The target is the WbqC-like protein from Cytophagales.

Target sequence: MQSILLDLHYLPSVAYFAAIYKADEISIASQGRFEKRTYLNRSTILTANGPLDLSVPVFGANKRIPIQEVKIDYHEKWMNNHWRAIQSAYGKSPFFDFYSEEFKAILYAESSHLFNLNKSLLTMCLKFLQIDTPVFWEENLDEKDKPDLTDMRGDIHPRKPISELSWFAPKPYQQIFGSNFVSNLNILDLLFCTGPEAIEVLKRSIVTLENK

Starting minibinder sequence: MSEKIRKRYLHVQAALILAQFYAPEAEKLLKRLDELKENGELTKEEIKKILKELKKNIEKYPKSLQKAIEEIEKQ

This is the structural model for those sequences.
């Protein structure tokens, strides 16, 4: 039985969902603090001009605010910027029309807090992927119910090469732009490009000791 | 299975995955579609039958999903 602890990322990457698929259950950390320049508020898509980072602006980014108290800064027009970037990058992808309206609805719901936005997007992505892995929210666990978890917080990080994940070998799929496959992008890259086959790509990306 | 049938299967599958959030009957259709695929029994006729059943609740679906379903029928 593998139980893992993950931070709650903004539109998490392919490796993040591969970890969830591999696990028997996950716990989502809610009692930590915000760290800038992490996947807590940042995600990467593939555009005609190459990879592009999308960052959700937040108040107090430098102050290590408790993650559940982090408020989104609506002074910036980040919702429009993110939507238009995703629409431009993926509008002609095979499955954009199937998934994009629910994503847009969550984005434009104007969540006040980063954690709630990320929770809604995680739930949406798990539904689209048909991943049945049980999800537990750390704030809802009693101390006696905290099992020994494999702590994977920080394992998937913008400054860490994906090759450091010994359990993950990215499997190429047809992307909209570029001649060379770009691994570990925002999960929407996988969903928009492969649709229901996305879960099989995740499965094939997992390295097992029996297959070495 | 032909590439044309495979493409239609994936589109119907995506539609059913989304439809189940609006009409729980879609879950049974998704399971039936998956069974037909696994048993090697997936045909153009069986896909059409599933699509007909999916459409019975079409007014419960978002407009983008309604349009996607209509595009599948044109295939």
């Amino acid at each position: 039985m593998q139980s893992i602890l993950l931070d709650l990322h903004y539109l998490p990457s392919v490796a993040y969902f591969a970890a969830i698929y591999k696990a028997d259950e996950i716990s989502i950390a809610s009692q930590g603090r915000f760290e800038k320049r992490t996947y807590l508020n940042r995600s990467t898509i593939l555009t005609a001009n190459g990879p592009l980072d999308l960052s959700v602006p937040v108040f107090g980014a430098n102050k290590r605010i408790p993650i559940q108290e982090v408020k989104i800064d609506y002074h910036e027009k980040w919702m429009n910027n993110h939507w238009r970037a995703i629409q431009s990058a993926y509008g002609k992808s095979p499955f954009f029309d199937f998934y994009s309206e629910e994503f847009k609805a969550i984005l434009y719901a104007e969540s006040s807090h980063l954690f709630n936005l990320n929770k809604s997007l995680l739930t949406m992505c798990l539904k689209f992927l048909q991943i049945d892995t049980p999800v537990f929210w750390e704030e809802n666990l009693d101390e006696k119910d905290k099992p020994d978890l494999t702590d994977m917080r920080g394992d998937i990080h913008p400054r860490k090469p994906i090759s450091e994940l010994s359990w993950f070998a990215p499997k190429p799929y047809q992307q909209i732009f570029g001649s060379n496959f770009v691994s570990n992008l925002n999960i929407l890259d996988l969903l928009f490009c492969t649709g229901p086959e996305a879960i099989e790509v995740l499965k094939r990306s997992i390295v097992t000791l029996e297959n070495k | 299975m032909s590439e044309k049938i495979r493409k239609r299967y994936l589109h119907v599958q995506a539609a059913l995955i989304l439809a189940q959030f609006y009409a729980p009957e879609a879950e049974k259709l998704l399971k039936r579609l998956d069974e037909l695929k696994e048993n090697g029994e997936l045909t153009k006729e069986e896909i059409k039958k599933i699509l007909k059943e999916l459409k019975k609740n079409i007014e419960k679906y978002p407009k983008s999903l309604q349009k996607a379903i209509e595009e599948i029928e044109k295939q």

All structures and binding effects described here are computed predictions rather than laboratory measurements.

## Design 1

Problem: In the binder's fourth helix, Ser64 rests against target Glu101 and hydrogen-bonds to it. Does histidine in place of Ser64 weaken or strengthen the association?

Solution: It is predicted to weaken it, so the starting design remains the incumbent, the best so far. Histidine still touches Glu101, but the hydrogen bonds disappear, which probably outweighs the contacts gained along the binder's first helix.

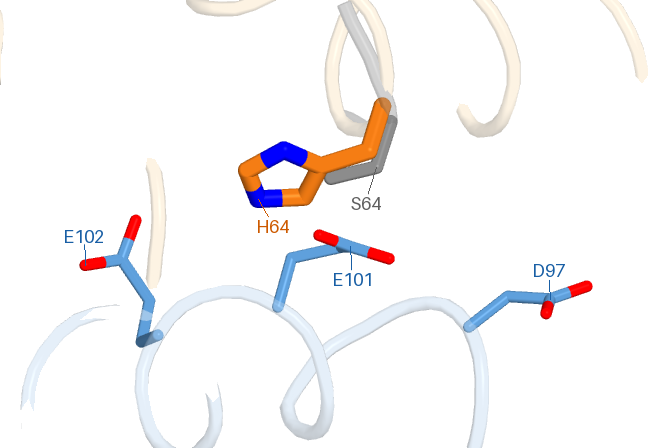
Histidine in place of Ser64 near target Asp97, Glu101 and Glu102, with the old side chain gray, the new one orange and target residues blue. Here and below, any dashes link polar atoms that lie close in one sampled model; the text follows the consensus of the predictions, so the two can differ.

## Design 2

Problem: Leu18, in the binder's first helix, nestles against target Phe98, Tyr99 and Phe128. Is alanine in place of Leu18 an upgrade?

Solution: No, a large predicted downgrade. The binder adopts a different pose, with Ala18 against target Leu52. A methyl group is probably too small to anchor the helix among those aromatic rings.

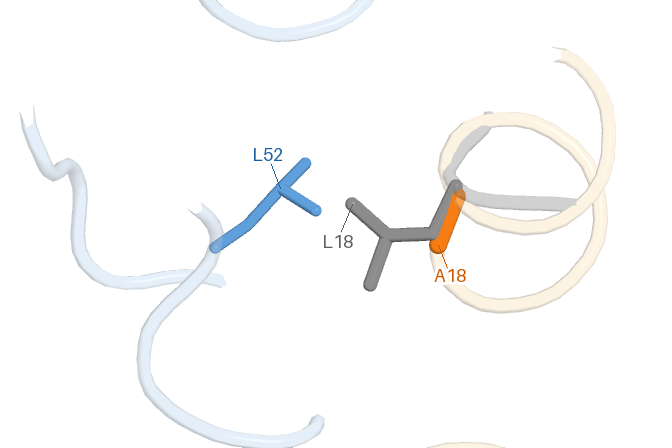
Alanine in place of Leu18 near target Leu52, with the old binder laid onto the new pose.

## Design 3

Problem: Return to binder Ser64 and its hydrogen bonds with target Glu101. Does arginine in place of Ser64 help or harm binding?

Solution: It helps in the prediction, and this design becomes the incumbent. Arg64 lies against target Phe96 and forms salt bridges with Asp97 and Glu101. Nearby, binder Leu65 now meets target Phe98, and binder Ala68 meets Asp97. Arginine's reach and positive charge likely suit this acidic patch better than the shorter, mostly neutral histidine does.

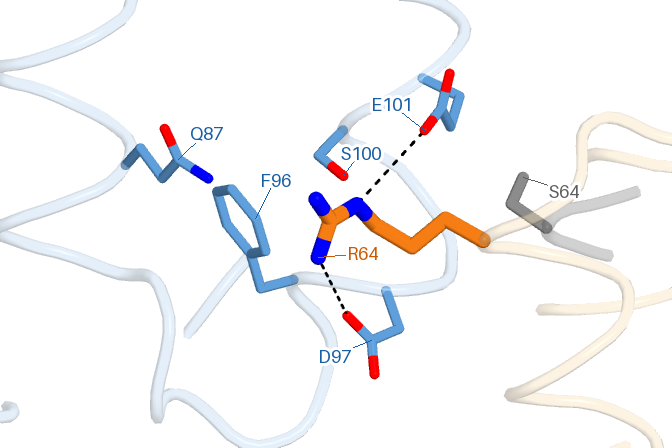
Arginine in place of Ser64 near target Phe96, Asp97 and Glu101.

## Design 4

Problem: Ile17, in the binder's first helix, contacts target Gln130 and Pro196. Does binding stay intact with serine in place of Ile17?

Solution: No, predicted binding weakens sharply. Serine loses Pro196 and only grazes Gln130, while other binder contacts with target Phe96, Glu101 and Glu102 lapse. A small polar side chain probably leaves this spot underfilled.

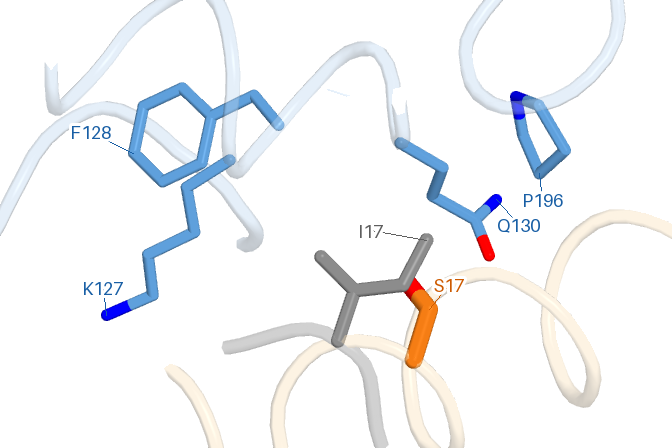
Serine in place of Ile17 near target Gln130 and Pro196.

## Design 5

Problem: Ala15, in the binder's first helix, sits against target Phe98. With arginine in place of Ala15, how does binding compare with the incumbent's?

Solution: It is predicted to be far weaker. No reliable pose emerges, so the new contacts are unknown, but arginine may be too bulky to fit beside Phe98.

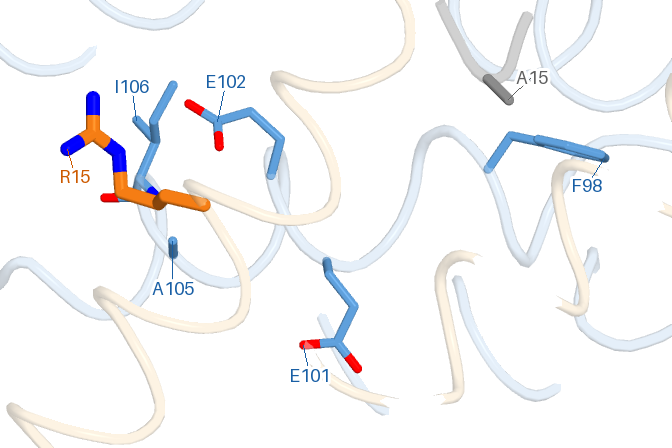
Arginine in place of Ala15, laid onto the earlier pose near target Phe98, Glu101 and Glu102.

## Design 6

Problem: Arg6, early in the binder's first helix, forms a salt bridge with target Glu197. Does asparagine in place of Arg6 weaken or strengthen the association?

Solution: It greatly weakens the modelled association. Asn6 finds no lasting partner, and binder Leu65 and Ala68 lose target Phe98 and Asp97, respectively. Asparagine presumably lacks both the length and the charge to hold Glu197.

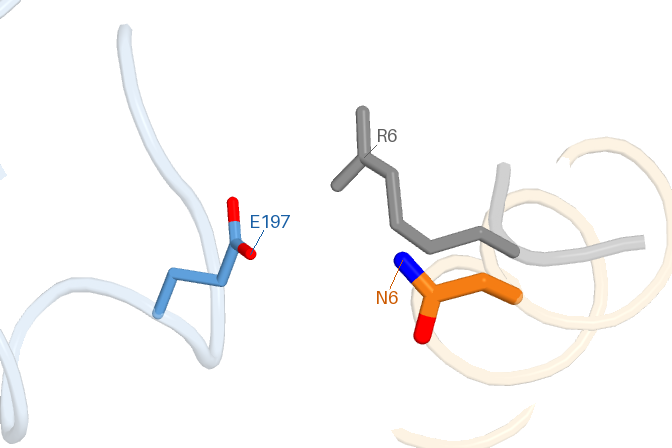
Asparagine in place of Arg6, shown with target Glu197.

## Design 7

Problem: Ile72, in the binder's fourth helix, leans on target Phe98. Is phenylalanine in place of Ile72 an upgrade?

Solution: No, a predicted downgrade. Phe72 makes no consistent target contact, and binder Glu71 comes close to target Asp97, another negative charge. The rigid ring may be unable to settle where isoleucine does.

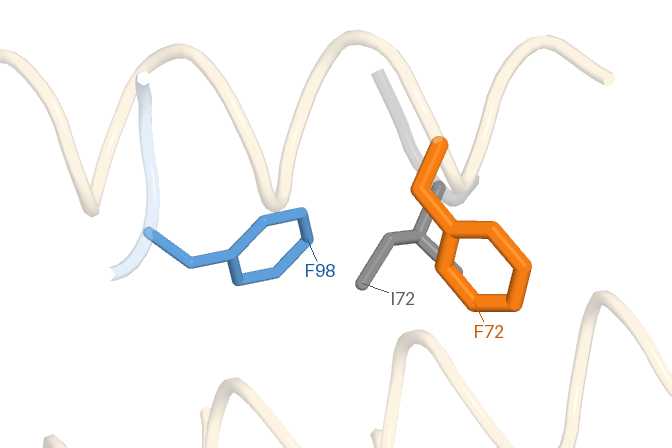
Phenylalanine in place of Ile72, shown with target Phe98.

## Design 8

Problem: Leu30, in the binder's second helix, only brushes target Gln130. Does aspartate in place of Leu30 help or harm binding?

Solution: It harms predicted binding badly. Asp30 hydrogen-bonds to Gln130 and binder Leu10 gains target Phe95, but binder Leu65 and Ala68 lose target Phe98 and Asp97, respectively. Perhaps the charge disturbs the binder's own packing, costing more than a hydrogen bond repays.

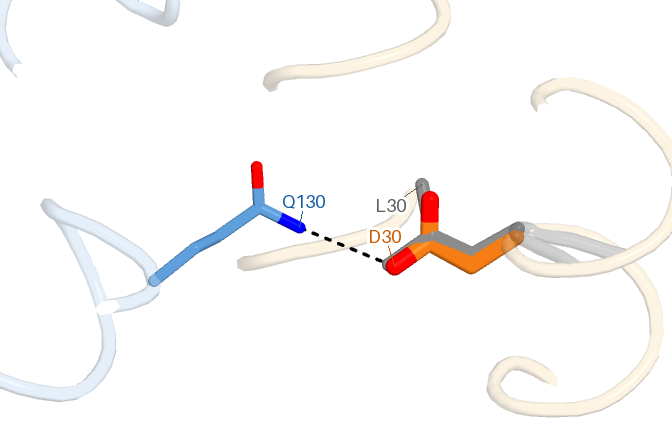
Aspartate in place of Leu30 near target Gln130.

## Design 9

Problem: Tyr22, in the binder's first helix, hydrogen-bonds to target Glu102. Does binding survive intact with phenylalanine in place of Tyr22?

Solution: No, it is computed to weaken greatly. The ring hardly reaches Glu102, and the binder's fourth helix sheds contacts with target Phe96, Asp97 and Phe98. Only the hydroxyl is removed, so its hydrogen bond likely steadies the wider interface.

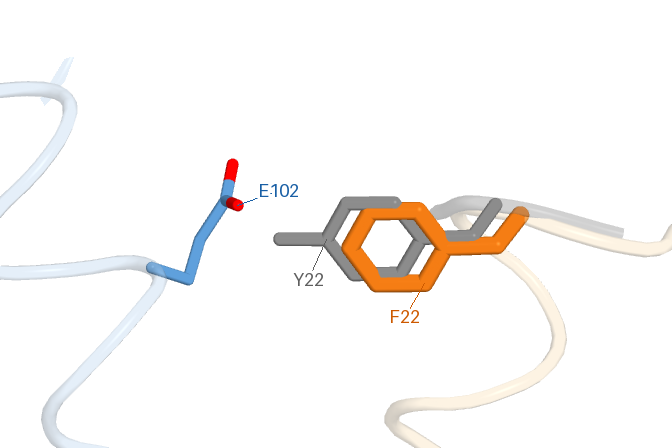
Phenylalanine in place of Tyr22 near target Glu102.

## Design 10

Problem: Consider again binder Ala15, which touches target Phe98. With glycine in place of Ala15, how does the design bind compared with the incumbent?

Solution: It is predicted to bind more tightly and becomes the incumbent, carrying both Gly15 and Arg64. Glycine scarcely meets Phe98, so the contacts do not explain the gain. Given the result with arginine here, one inference is that the ring needs room.

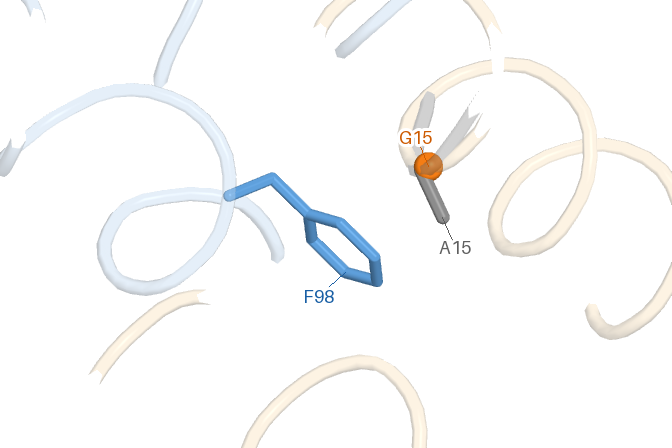
Glycine in place of Ala15 near target Phe98.

## Design 11

Problem: Phe21, in the binder's first helix, lies against target Glu102, Lys127 and Phe128. Does leucine in place of Phe21 weaken or strengthen the association?

Solution: Neither, as predicted binding is about the same, and the incumbent stays. Leucine keeps only Glu102, and binder Gln20 loses Lys127. The lost contacts appear dispensable here.

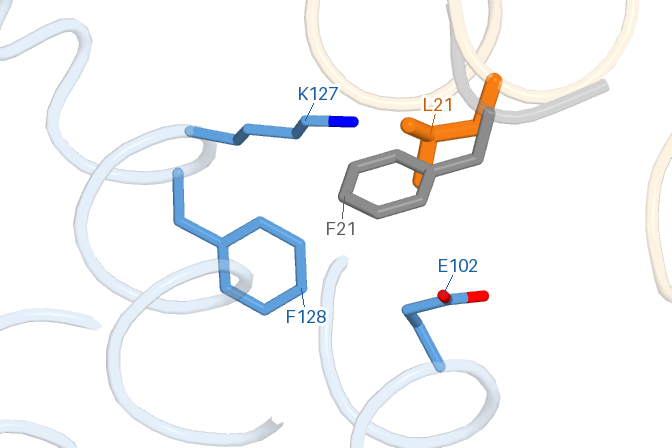
Leucine in place of Phe21 near target Glu102, Lys127 and Phe128.

## Design 12

Problem: Ala14, in the binder's first helix, touches target Phe95, Phe98 and Pro196. Is tyrosine in place of Ala14 an upgrade?

Solution: No, a steep predicted downgrade. The binder cannot be placed with confidence, plausibly because a space that fits a methyl group cannot take a ring.

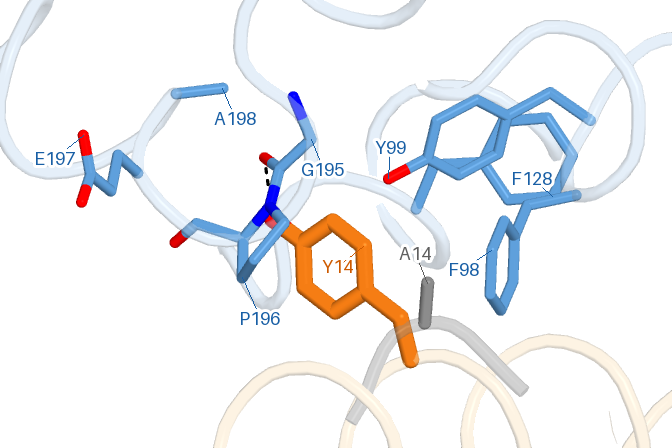
Tyrosine in place of Ala14 near target Phe98, Tyr99, Phe128 and Pro196.

## Design 13

Problem: Pro62, in a binder loop, rests on target Glu101. Does valine in place of Pro62 help or harm binding?

Solution: It is expected to harm it severely, and the pose becomes uncertain. Proline restricts the backbone, which may position the helix that carries Arg64.

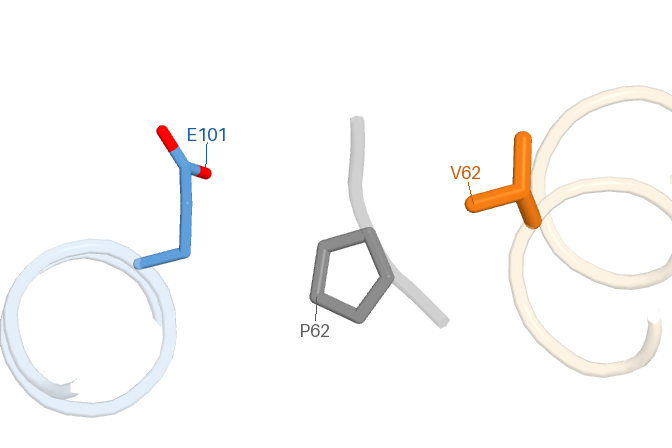
Valine in place of Pro62, laid onto the earlier pose near target Glu101.

## Design 14

Problem: In the incumbent, binder Ile17 touches target Phe128 as well as Gln130 and Pro196. Does binding remain intact with leucine in place of Ile17?

Solution: No, modelled binding falls steeply. Leucine keeps Gln130 and Pro196 but misses Phe128, and binder Gln20 and Phe21 also lose contacts. The two side chains are isomers, so branching probably matters as well as size.

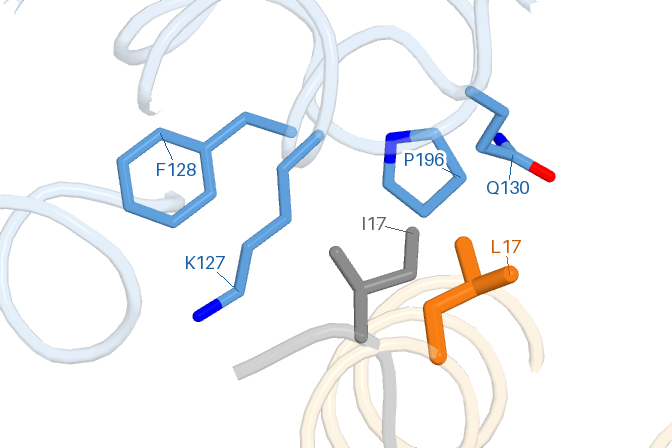
Leucine in place of Ile17 near target Phe128, Gln130 and Pro196.

## Design 15

Problem: Take the same binder Ile17, against target Phe128, Gln130 and Pro196. Now that Gly15 is present, how does serine in place of Ile17 compare with the incumbent?

Solution: The design is predicted to bind far more weakly. Serine retains only Gln130, and binder Gln20 and Phe21 lose contacts, although Arg64 gains a backbone hydrogen bond with target Glu101. Isoleucine's bulk and shape seem necessary in either background.

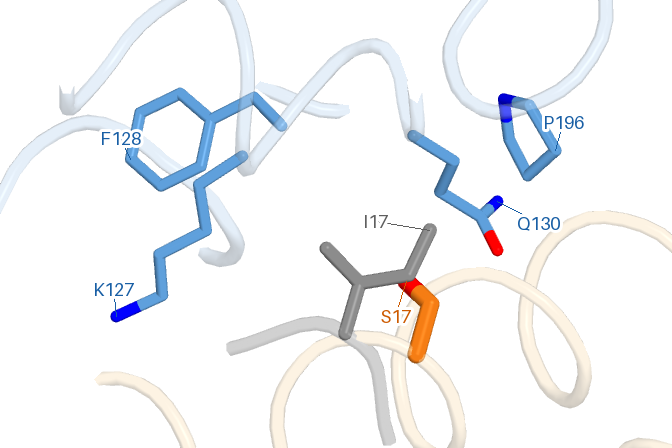
Serine in place of Ile17 near target Phe128, Gln130 and Pro196.

## Design 16

Problem: Binder Ala14 sits among target Phe95, Phe98 and Pro196. Does tryptophan in place of Ala14 weaken or strengthen the association?

Solution: It is predicted to weaken it greatly, leaving no dependable pose. As with tyrosine, crowding is the likely cause.

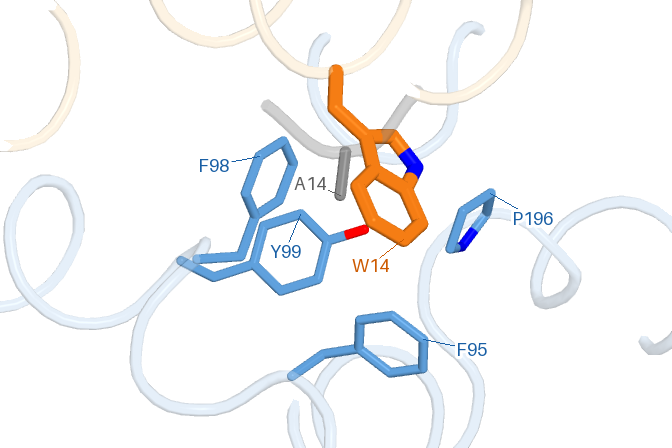
Tryptophan in place of Ala14 near target Phe95, Phe98, Tyr99 and Pro196.

## What the target wants

The best design has arginine in place of Ser64 and glycine in place of Ala15, and is predicted to bind far better than the starting design.

Final sequence: MSEKIRKRYLHVQAGLILAQFYAPEAEKLLKRLDELKENGELTKEEIKKILKELKKNIEKYPKRLQKAIEEIEKQ

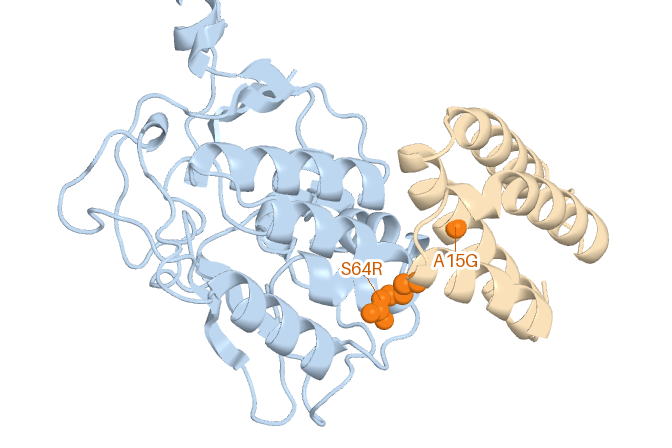
The whole final complex, with the target pale blue, the binder pale orange and the substituted positions as orange spheres.

The predictions favor a binder whose first helix fits closely against target Phe95, Phe98, Tyr99, Phe128 and Pro196. That means small residues at binder positions 14 and 15, isoleucine at 17 and a substantial hydrophobic side chain such as leucine at 18. Position 21 accepts phenylalanine or leucine, while position 72 prefers isoleucine to phenylalanine.

Around this core, they favor partners for the target's acidic residues: binder Arg6 for Glu197, the Tyr22 hydroxyl for Glu102, and Arg64 for Asp97 and Glu101, with Pro62 kept in the nearby loop. They disfavor adding bulk at 14 or 15, shrinking 17 or 18, changing the branching at 17, removing those polar partners, and putting aspartate at 30.